# Mutating a nanobody against a Nudix hydrolase domain protein

The target is a Nudix hydrolase domain-containing protein from Candidatus Magasanikbacteria.

Target sequence: MKTIIAAGPVIIENEKVLLNKEQKDYGITRWLFPGGKKENNETPEETCTREVKEEMGIDIEIIRPLNTIERDDGDIHWILYHFLARRIGEIKPGVDIVEWGWFDIYHLPSDCSPNVITIINEYKNML

Starting nanobody, numbered sequentially along the chain: QVQLVESGGGLVQAGGSLRLSCAASGRTSSILEMGWFRQAPGKEREFVAAIILRRGSTYYADSVKGRFTISRDNAKNTVYLQMNSLKPEDTAVYYCAASTLVLLNTKAKFYDYWGQGTQVTVSS

The predicted pose of the binder on its target:
């Protein structure tokens, strides 16, 4: 069983969450939080900060962790770290980002990745 | 924008009580969490209490648990801090603060809006 660790920020402004779609070799992703896979000996916070800078051109301040989601997908064990964060700067999407936007947390797009749905519902349950 | 105005501060003897109020005005529908911080002379501003406005869930600094109660009146856009069993150590300027997020932490830097503060002095 191979383990892959990924991390990303959950950035919410005016009850809208920042999501993106990325171009991959095999197609365009579902709506995801900005983020990506851990590299080297990064902490999840460092991965989160690096990936959002790469994908969206912004710095962040991490406010608190949100739930970690673990799941198996074939021979891969995924560990997904999520952090409530606020952005510093204006969004400048990276070359692989084909779509991005602010989405109403009460009316998320139908093709969101499952972790987006789970994490946003948990955030809304705390309101 | 949001403006916060504190009231209810003053001089009180140890063991006494005070009730602080914080009235919010402006774009108050965007506010999700309000809280109180305090700052004594020569010390850093410290967290006192916070409330999630819609749910009414509260949390407190250990130093005030059991003595202070935060509450809200959403119709008046106002948050209150009932301070009982006051000690000289509670002497400080008390600040109201508000956030557009559910923070669930004690760090002042994440609060978006601040009042001007109200002095509370607890005498022996």
């Amino acid at each position: 069983m191979k383990t892959i660790i990924a991390a990303g920020p959950v950035i919410i402004e005016n009850e809208k969450v920042l999501l993106n779609k990325e171009q991959k070799d095999y197609g365009i992703t579902r709506w995801l939080f900005p983020g990506g896979k851990k590299e080297n000996n990064e902490t999840p916070e460092e991965t989160c900060t690096r990936e959002v800078k790469e994908e969206m051109g912004i710095d962040i301040e991490i406010i608190r962790p949100l739930n970690t989601i673990e799941r198996d997908d074939g021979d891969i064990h995924w560990i997904l770290y999520h952090f409530l964060a606020r952005r510093i700067g204006e969004i400048k999407p990276g070359v692989d980002i084909v779509e991005w936007g602010w989405f109403d947390i009460y009316h998320l797009p139908s093709d969101c990745s499952p972790n987006v749905i789970t994490i946003i519902n948990e955030y809304k349950n705390m309101l | 924008q949001v403006q916060l105005v504190e009231s209810g501060g003053g001089l009180v003897q140890a063991g006494g009580s005070l009730r602080l109020s914080c009235a919010a005005s402006g774009r108050t529908s965007s506010i999700l969490e309000m809280g109180w911080f305090r700052q004594a002379p020569g010390k850093e501003r410290e967290f006192v209490a916070a409330i999630i406005l819609r749910r009414g869930s509260t949390y407190y600094a250990d130093s005030v648990k059991g003595r202070f109660t935060i509450s809200r009146d959403n119709a008046k856009n106002t948050v209150y801090l009932q301070m009982n069993s006051l000690k000289p150590e509670d002497t400080a300027v008390y600040y109201c603060a508000a956030s557009t997020l559910v923070l669930l932490n004690t760090k002042a830097k994440f609060y978006d809006y601040w009042g001007q503060g109200t002095q509370v002095t607890v005498s022996s």

Every structure and binding outcome here is a computed prediction, and none comes from an experiment.

## R54H and F110Q

In the starting design, our first incumbent, CDR2's Arg54 forms a salt bridge with target Glu15, and CDR3's Phe110 rests on target Ile63 and Arg86. R54H with F110Q likely makes a looser binder.

His54 only grazes target Leu127. Gln110 hydrogen-bonds to target Glu61 and Ile62, but those bonds apparently cannot repay the lost bridge and aromatic ring.

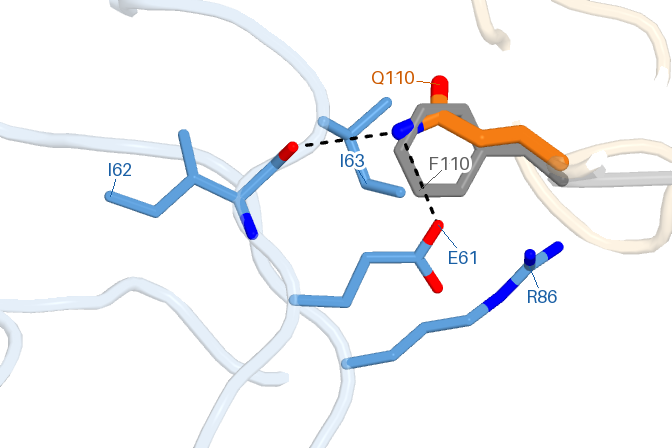
F110Q beside target Glu61, Ile62, Ile63 and Arg86, with the old side chain gray, the new one orange and the target's residues blue. Dashes in these pictures mark polar contacts in a single prediction; a bond that most other predictions lack is treated as absent in the text.

## K107R and F110Y

CDR3's Lys107 has no stable contact with the target, while Phe110 lies against target Ile63 and Arg86. Under K107R and F110Y, predicted binding is much worse.

Arg107 also finds no partner. Tyr110 packs against target Glu61 and Ile63 and hydrogen-bonds to the backbone of Ile62. These reasonable-looking contacts do not explain the drop.

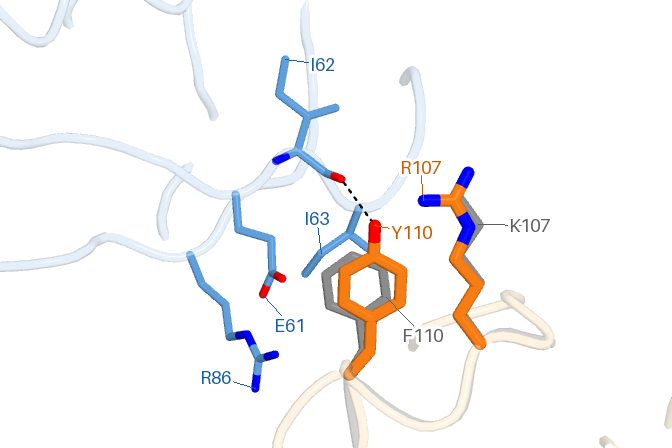
F110Y and K107R, with target Glu61, Ile62, Ile63 and Arg86.

## L103D and K109F

Next come L103D and K109F, both in CDR3. Leu103 packs against target Ile63, and the backbones of Leu103 and Lys109 hydrogen-bond to target Arg64 and Arg86, respectively. The pair sharply diminishes predicted binding.

No reliable bound arrangement emerges. Putting a charged aspartate against a greasy isoleucine is a plausible cause, though Phe109 may contribute.

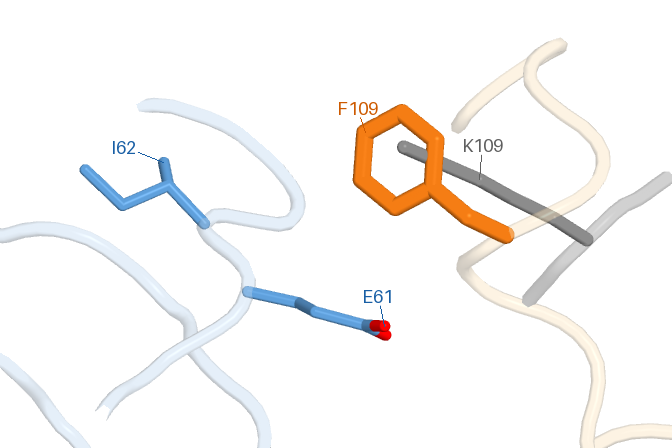
K109F, with target Glu61 and Ile62.

## I52V and V102L

CDR2's Ile52 touches Leu127, the target's last residue. CDR3's Val102 packs against target Tyr123 and Leu127, and its backbone bonds to Arg64 and Tyr123. I52V and V102L render the modelled binder stickier, and this mutant becomes the incumbent.

Leu102 keeps those contacts and also reaches target Met126. Val52 only brushes the target, while CDR1's Leu32 now meets Leu127. The longer side chain at 102 probably fills this hydrophobic patch better, although the two mutations share the result.

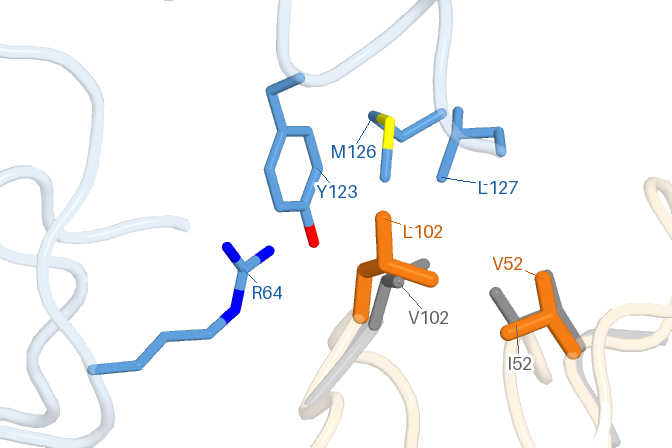
V102L and I52V, with target Arg64, Tyr123, Met126 and Leu127.

## L102V and F110Y

L102V shortens the side chain lying on target Tyr123, Met126 and Leu127. F110Y adds a hydroxyl to the ring that now touches target Glu61, Ile63 and Arg86. This mutant is predicted to perform far worse than the incumbent.

Val102 loses Tyr123 and Met126, and Tyr110 again bonds to the backbone of target Ile62. That fits a preference for leucine at 102, but tyrosine has already featured in one steep decline.

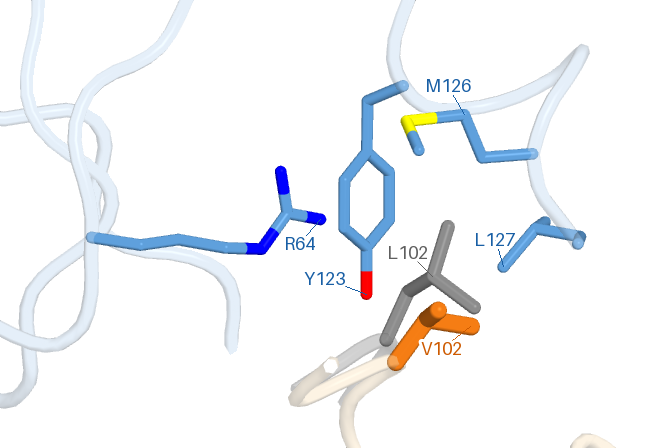
L102V, with target Arg64, Tyr123, Met126 and Leu127.

## L32V and K109R

Leu32 sits on target Leu127. In the incumbent, Lys109 forms a salt bridge with target Glu61 and a backbone hydrogen bond with Arg86. L32V with K109R likely gives a tighter binder, so both are carried forward.

Val32 still touches Leu127, Arg109 keeps the bridge but not the backbone bond, and the binder's Arg55 settles against target Met126. Arginine's broad charged group may suit the glutamate better, or the smaller valine may ease packing.

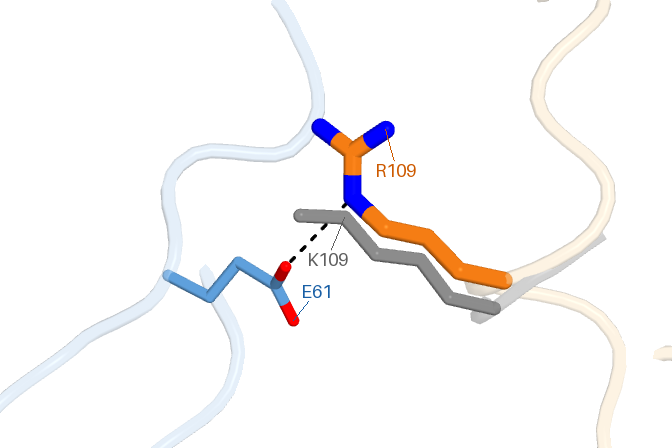
K109R, with target Glu61.

## R55H and F110G

CDR2's Arg55 hydrogen-bonds to the backbone of target Asn125 and lies along Met126. Phe110 covers target Glu61, Ile63 and Arg86. With R55H and F110G, binding is expected to be much worse.

His55 trades both contacts for a bond to the backbone of target Leu127, and Gly110 keeps only a backbone bond to Arg86. Lost packing at both sites is the likely cost.

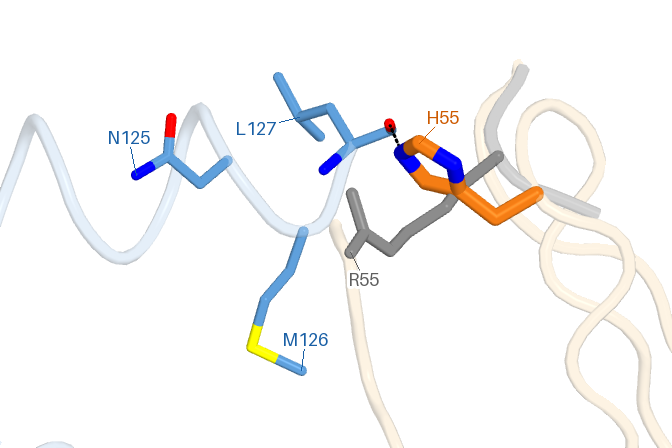
R55H, with target Asn125, Met126 and Leu127.

## L103E and R109K

Here L103E replaces the leucine on target Ile63, and R109K returns the partner of target Glu61 to lysine. Predicted binding is greatly diminished.

Lys109 maintains its salt bridge. Glu103 gains one with target Arg86 but leaves Ile63. Since lysine served in earlier incumbents, glutamate is the stronger suspect: as with aspartate, a charge seems a poor substitute for hydrophobic contact.

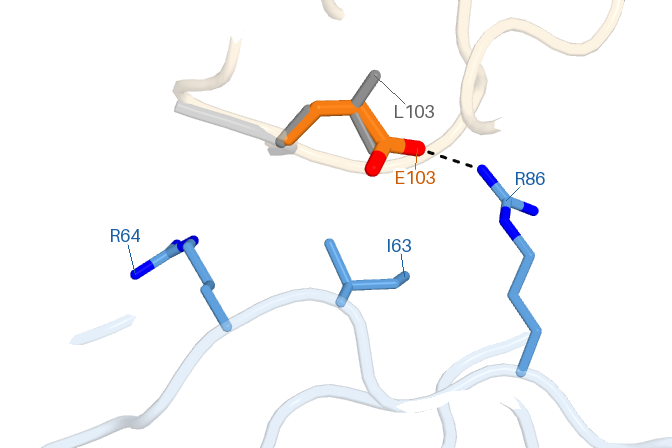
L103E, with target Ile63, Arg64 and Arg86.

## L101R and L102G

CDR3's Leu101 touches target Ile12, and Leu102 spans target Tyr123, Met126 and Leu127. L101R and L102G leave the binder far less sticky in the prediction.

The complex has no dependable placement. Arginine brings charge to a nonpolar contact, while glycine removes a side chain and loosens the loop, and either could be enough.

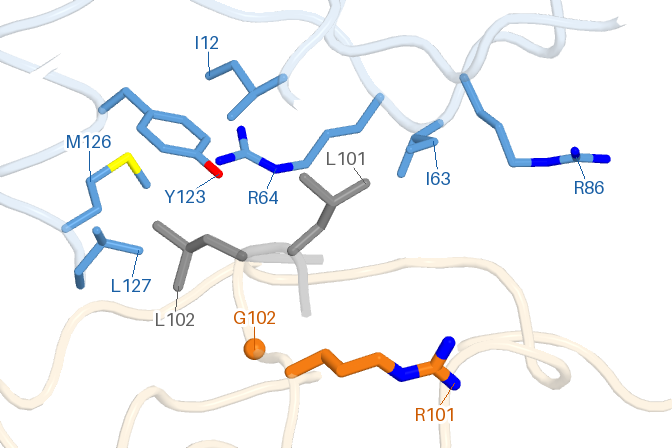
L102G and L101R, with target Ile12, Ile63, Arg64, Arg86, Tyr123, Met126 and Leu127.

## R109A and F110Y

Arg109 pairs with target Glu61, and Phe110 packs against Glu61, Ile63 and Arg86. The R109A and F110Y mutant fares worse than the incumbent in the computed comparison.

Ala109 makes no lasting contact, so the lost salt bridge probably matters. Tyr110 repeats its bond to target Ile62, which has accompanied a predicted decline with each partner mutation so far.

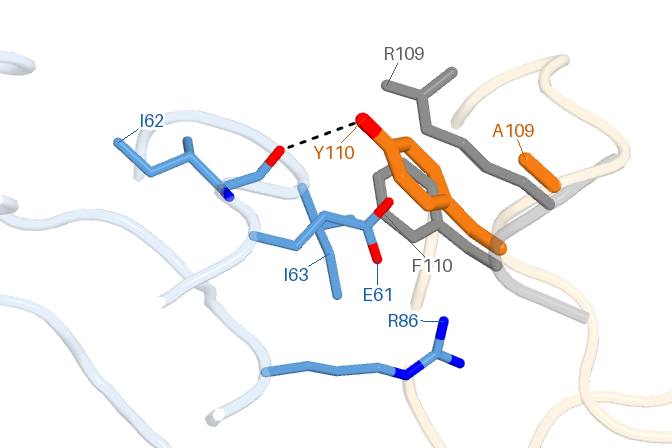
F110Y and R109A, with target Glu61, Ile62, Ile63 and Arg86.

## R55K and L101H

Arg55 contacts target Asn125 and Met126, and Leu101 rests on target Ile12. R55K with L101H likely loosens binding.

Lys55 preserves arginine's contacts, but His101 moves to target Ile63 and Arg86. The binder's Leu103 loses Ile63, Leu102 loses its bond to Tyr123, and Val32 leaves Leu127. This suggests that histidine unsettles the loop's fit.

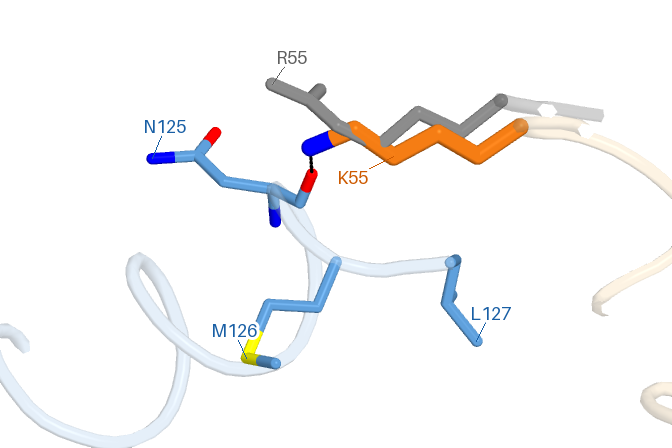
R55K, with target Asn125, Met126 and Leu127.

## S57T and N105S

CDR2's Ser57 has no consistent target contact, while CDR3's Asn105 hydrogen-bonds to the backbone of target Ile63. Under S57T and N105S, predicted binding is better, making this the new incumbent.

Neither new residue holds on to the target, so the contacts leave the gain unexplained. The Asn105 bond appears dispensable.

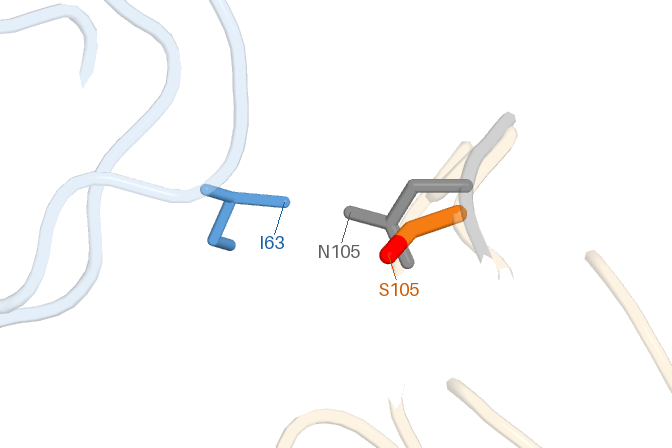
N105S, with target Ile63.

## L101F and F110T

Now L101F enlarges the residue on target Ile12, and F110T shrinks the one on target Glu61 and Ile63. Together they severely weaken predicted binding.

No convincing complex results. Phenylalanine may be too bulky at 101, and threonine cannot cover the surface that the ring at 110 did.

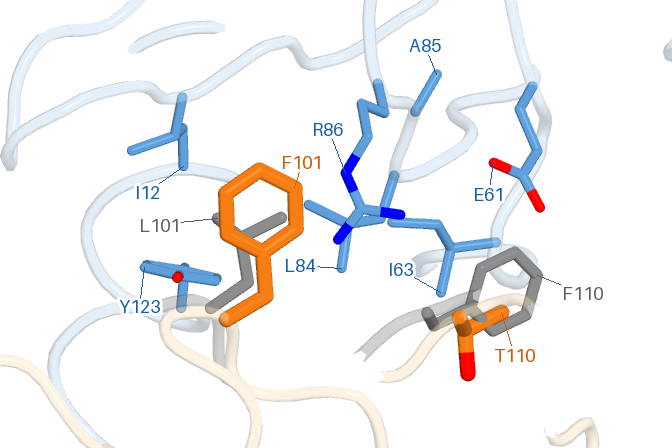
L101F and F110T, with target Ile12, Glu61, Ile63, Leu84, Ala85, Arg86 and Tyr123.

## L104I and F110S

CDR3's Leu104 lies against target Arg64, and Phe110 against Glu61 and Ile63. L104I and F110S make the modelled binder much less sticky.

Ile104 still touches Arg64, whereas Ser110 offers only a backbone bond to target Arg86, and Arg55 slips off target Met126. The missing ring is the likelier cause, though isoleucine's branching may also matter.

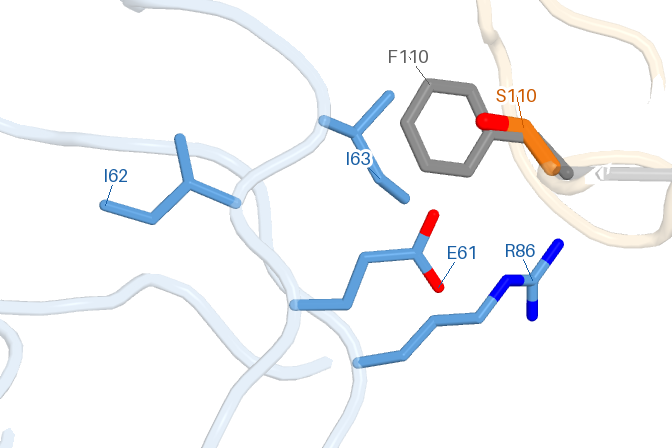
F110S, with target Glu61, Ile62, Ile63 and Arg86.

## L102P and L104S

Leu102 packs on target Tyr123 and Met126 and bonds through its backbone to Arg64 and Tyr123. Leu104 also touches Arg64. The L102P and L104S mutant is expected to perform far worse than the incumbent.

Pro102 still packs, but both backbone bonds vanish, and neighboring Leu101 and Leu103 lose their contacts. Proline lacks an amide hydrogen and constrains the backbone, so it probably distorts the loop beyond what Ser104's new bond to Arg64 can offset.

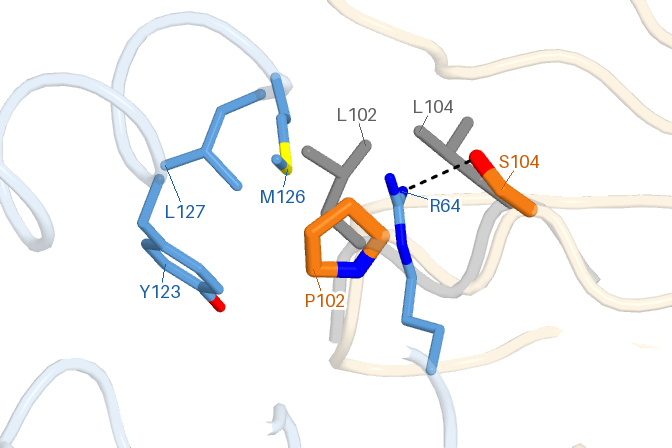
L102P and L104S, with target Arg64, Tyr123, Met126 and Leu127.

## V32N and L102Y

Val32 touches target Leu127, near Leu102's contacts with Tyr123 and Met126. V32N with L102Y likely makes a much looser binder.

The binding geometry is too uncertain to assign contacts. Asparagine is a polar neighbor for Leu127, and tyrosine may overfill the space that leucine fits.

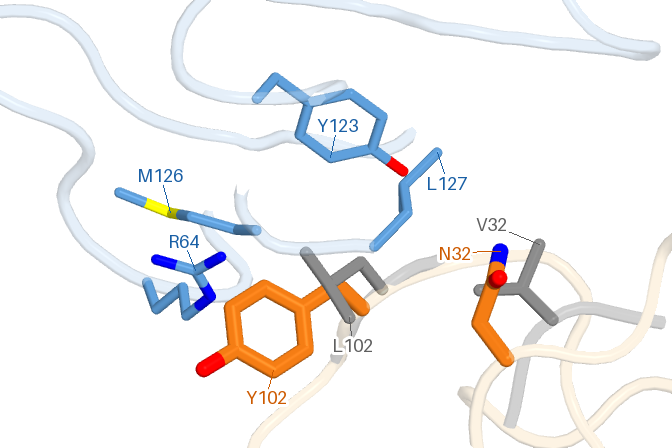
L102Y and V32N, with target Arg64, Tyr123, Met126 and Leu127.

## What this target wants

The best design carries L32V, I52V, S57T, V102L, N105S and K109R. It has a confidently modelled interface and is predicted to bind far better than the start.

Final sequence: QVQLVESGGGLVQAGGSLRLSCAASGRTSSIVEMGWFRQAPGKEREFVAAIVLRRGTTYYADSVKGRFTISRDNAKNTVYLQMNSLKPEDTAVYYCAASTLLLLSTKARFYDYWGQGTQVTVSS

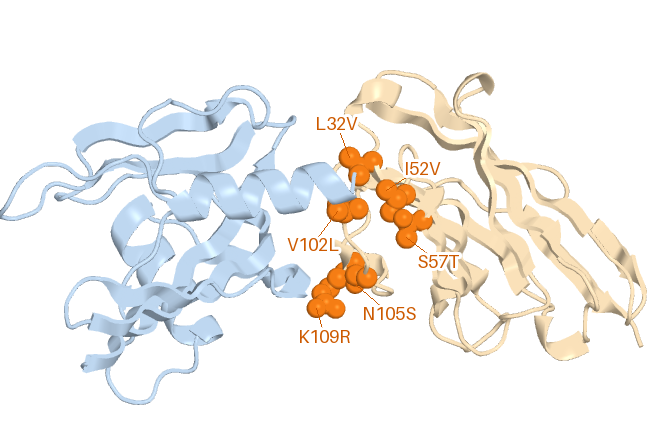
The final complex, with the target pale blue, the binder pale orange and the side chains that differ from the start as orange spheres.

Mutations came in pairs, so preferences at single positions are inferences. The predictions favor a run of leucines in CDR3: Leu101 on target Ile12, Leu102 on Tyr123 and Met126, Leu103 on Ile63 and Leu104 on Arg64. The backbones at 102 and 103 should remain free to hydrogen-bond to target Arg64.

They also favor a positive charge at 109 facing target Glu61, with arginine in the best design, and phenylalanine at 110 over Glu61 and Ile63. At the target's C-terminus, small hydrophobic residues at binder positions 32 and 52 suit Leu127, and a long basic side chain at 55 reaches Asn125 and Met126.

The predictions disfavor acids at 103, charged or aromatic residues at 101, glycine, proline or tyrosine at 102, and every tested replacement of Phe110. On this surface, an added hydrogen bond or salt bridge does not appear to make up for lost hydrophobic fit.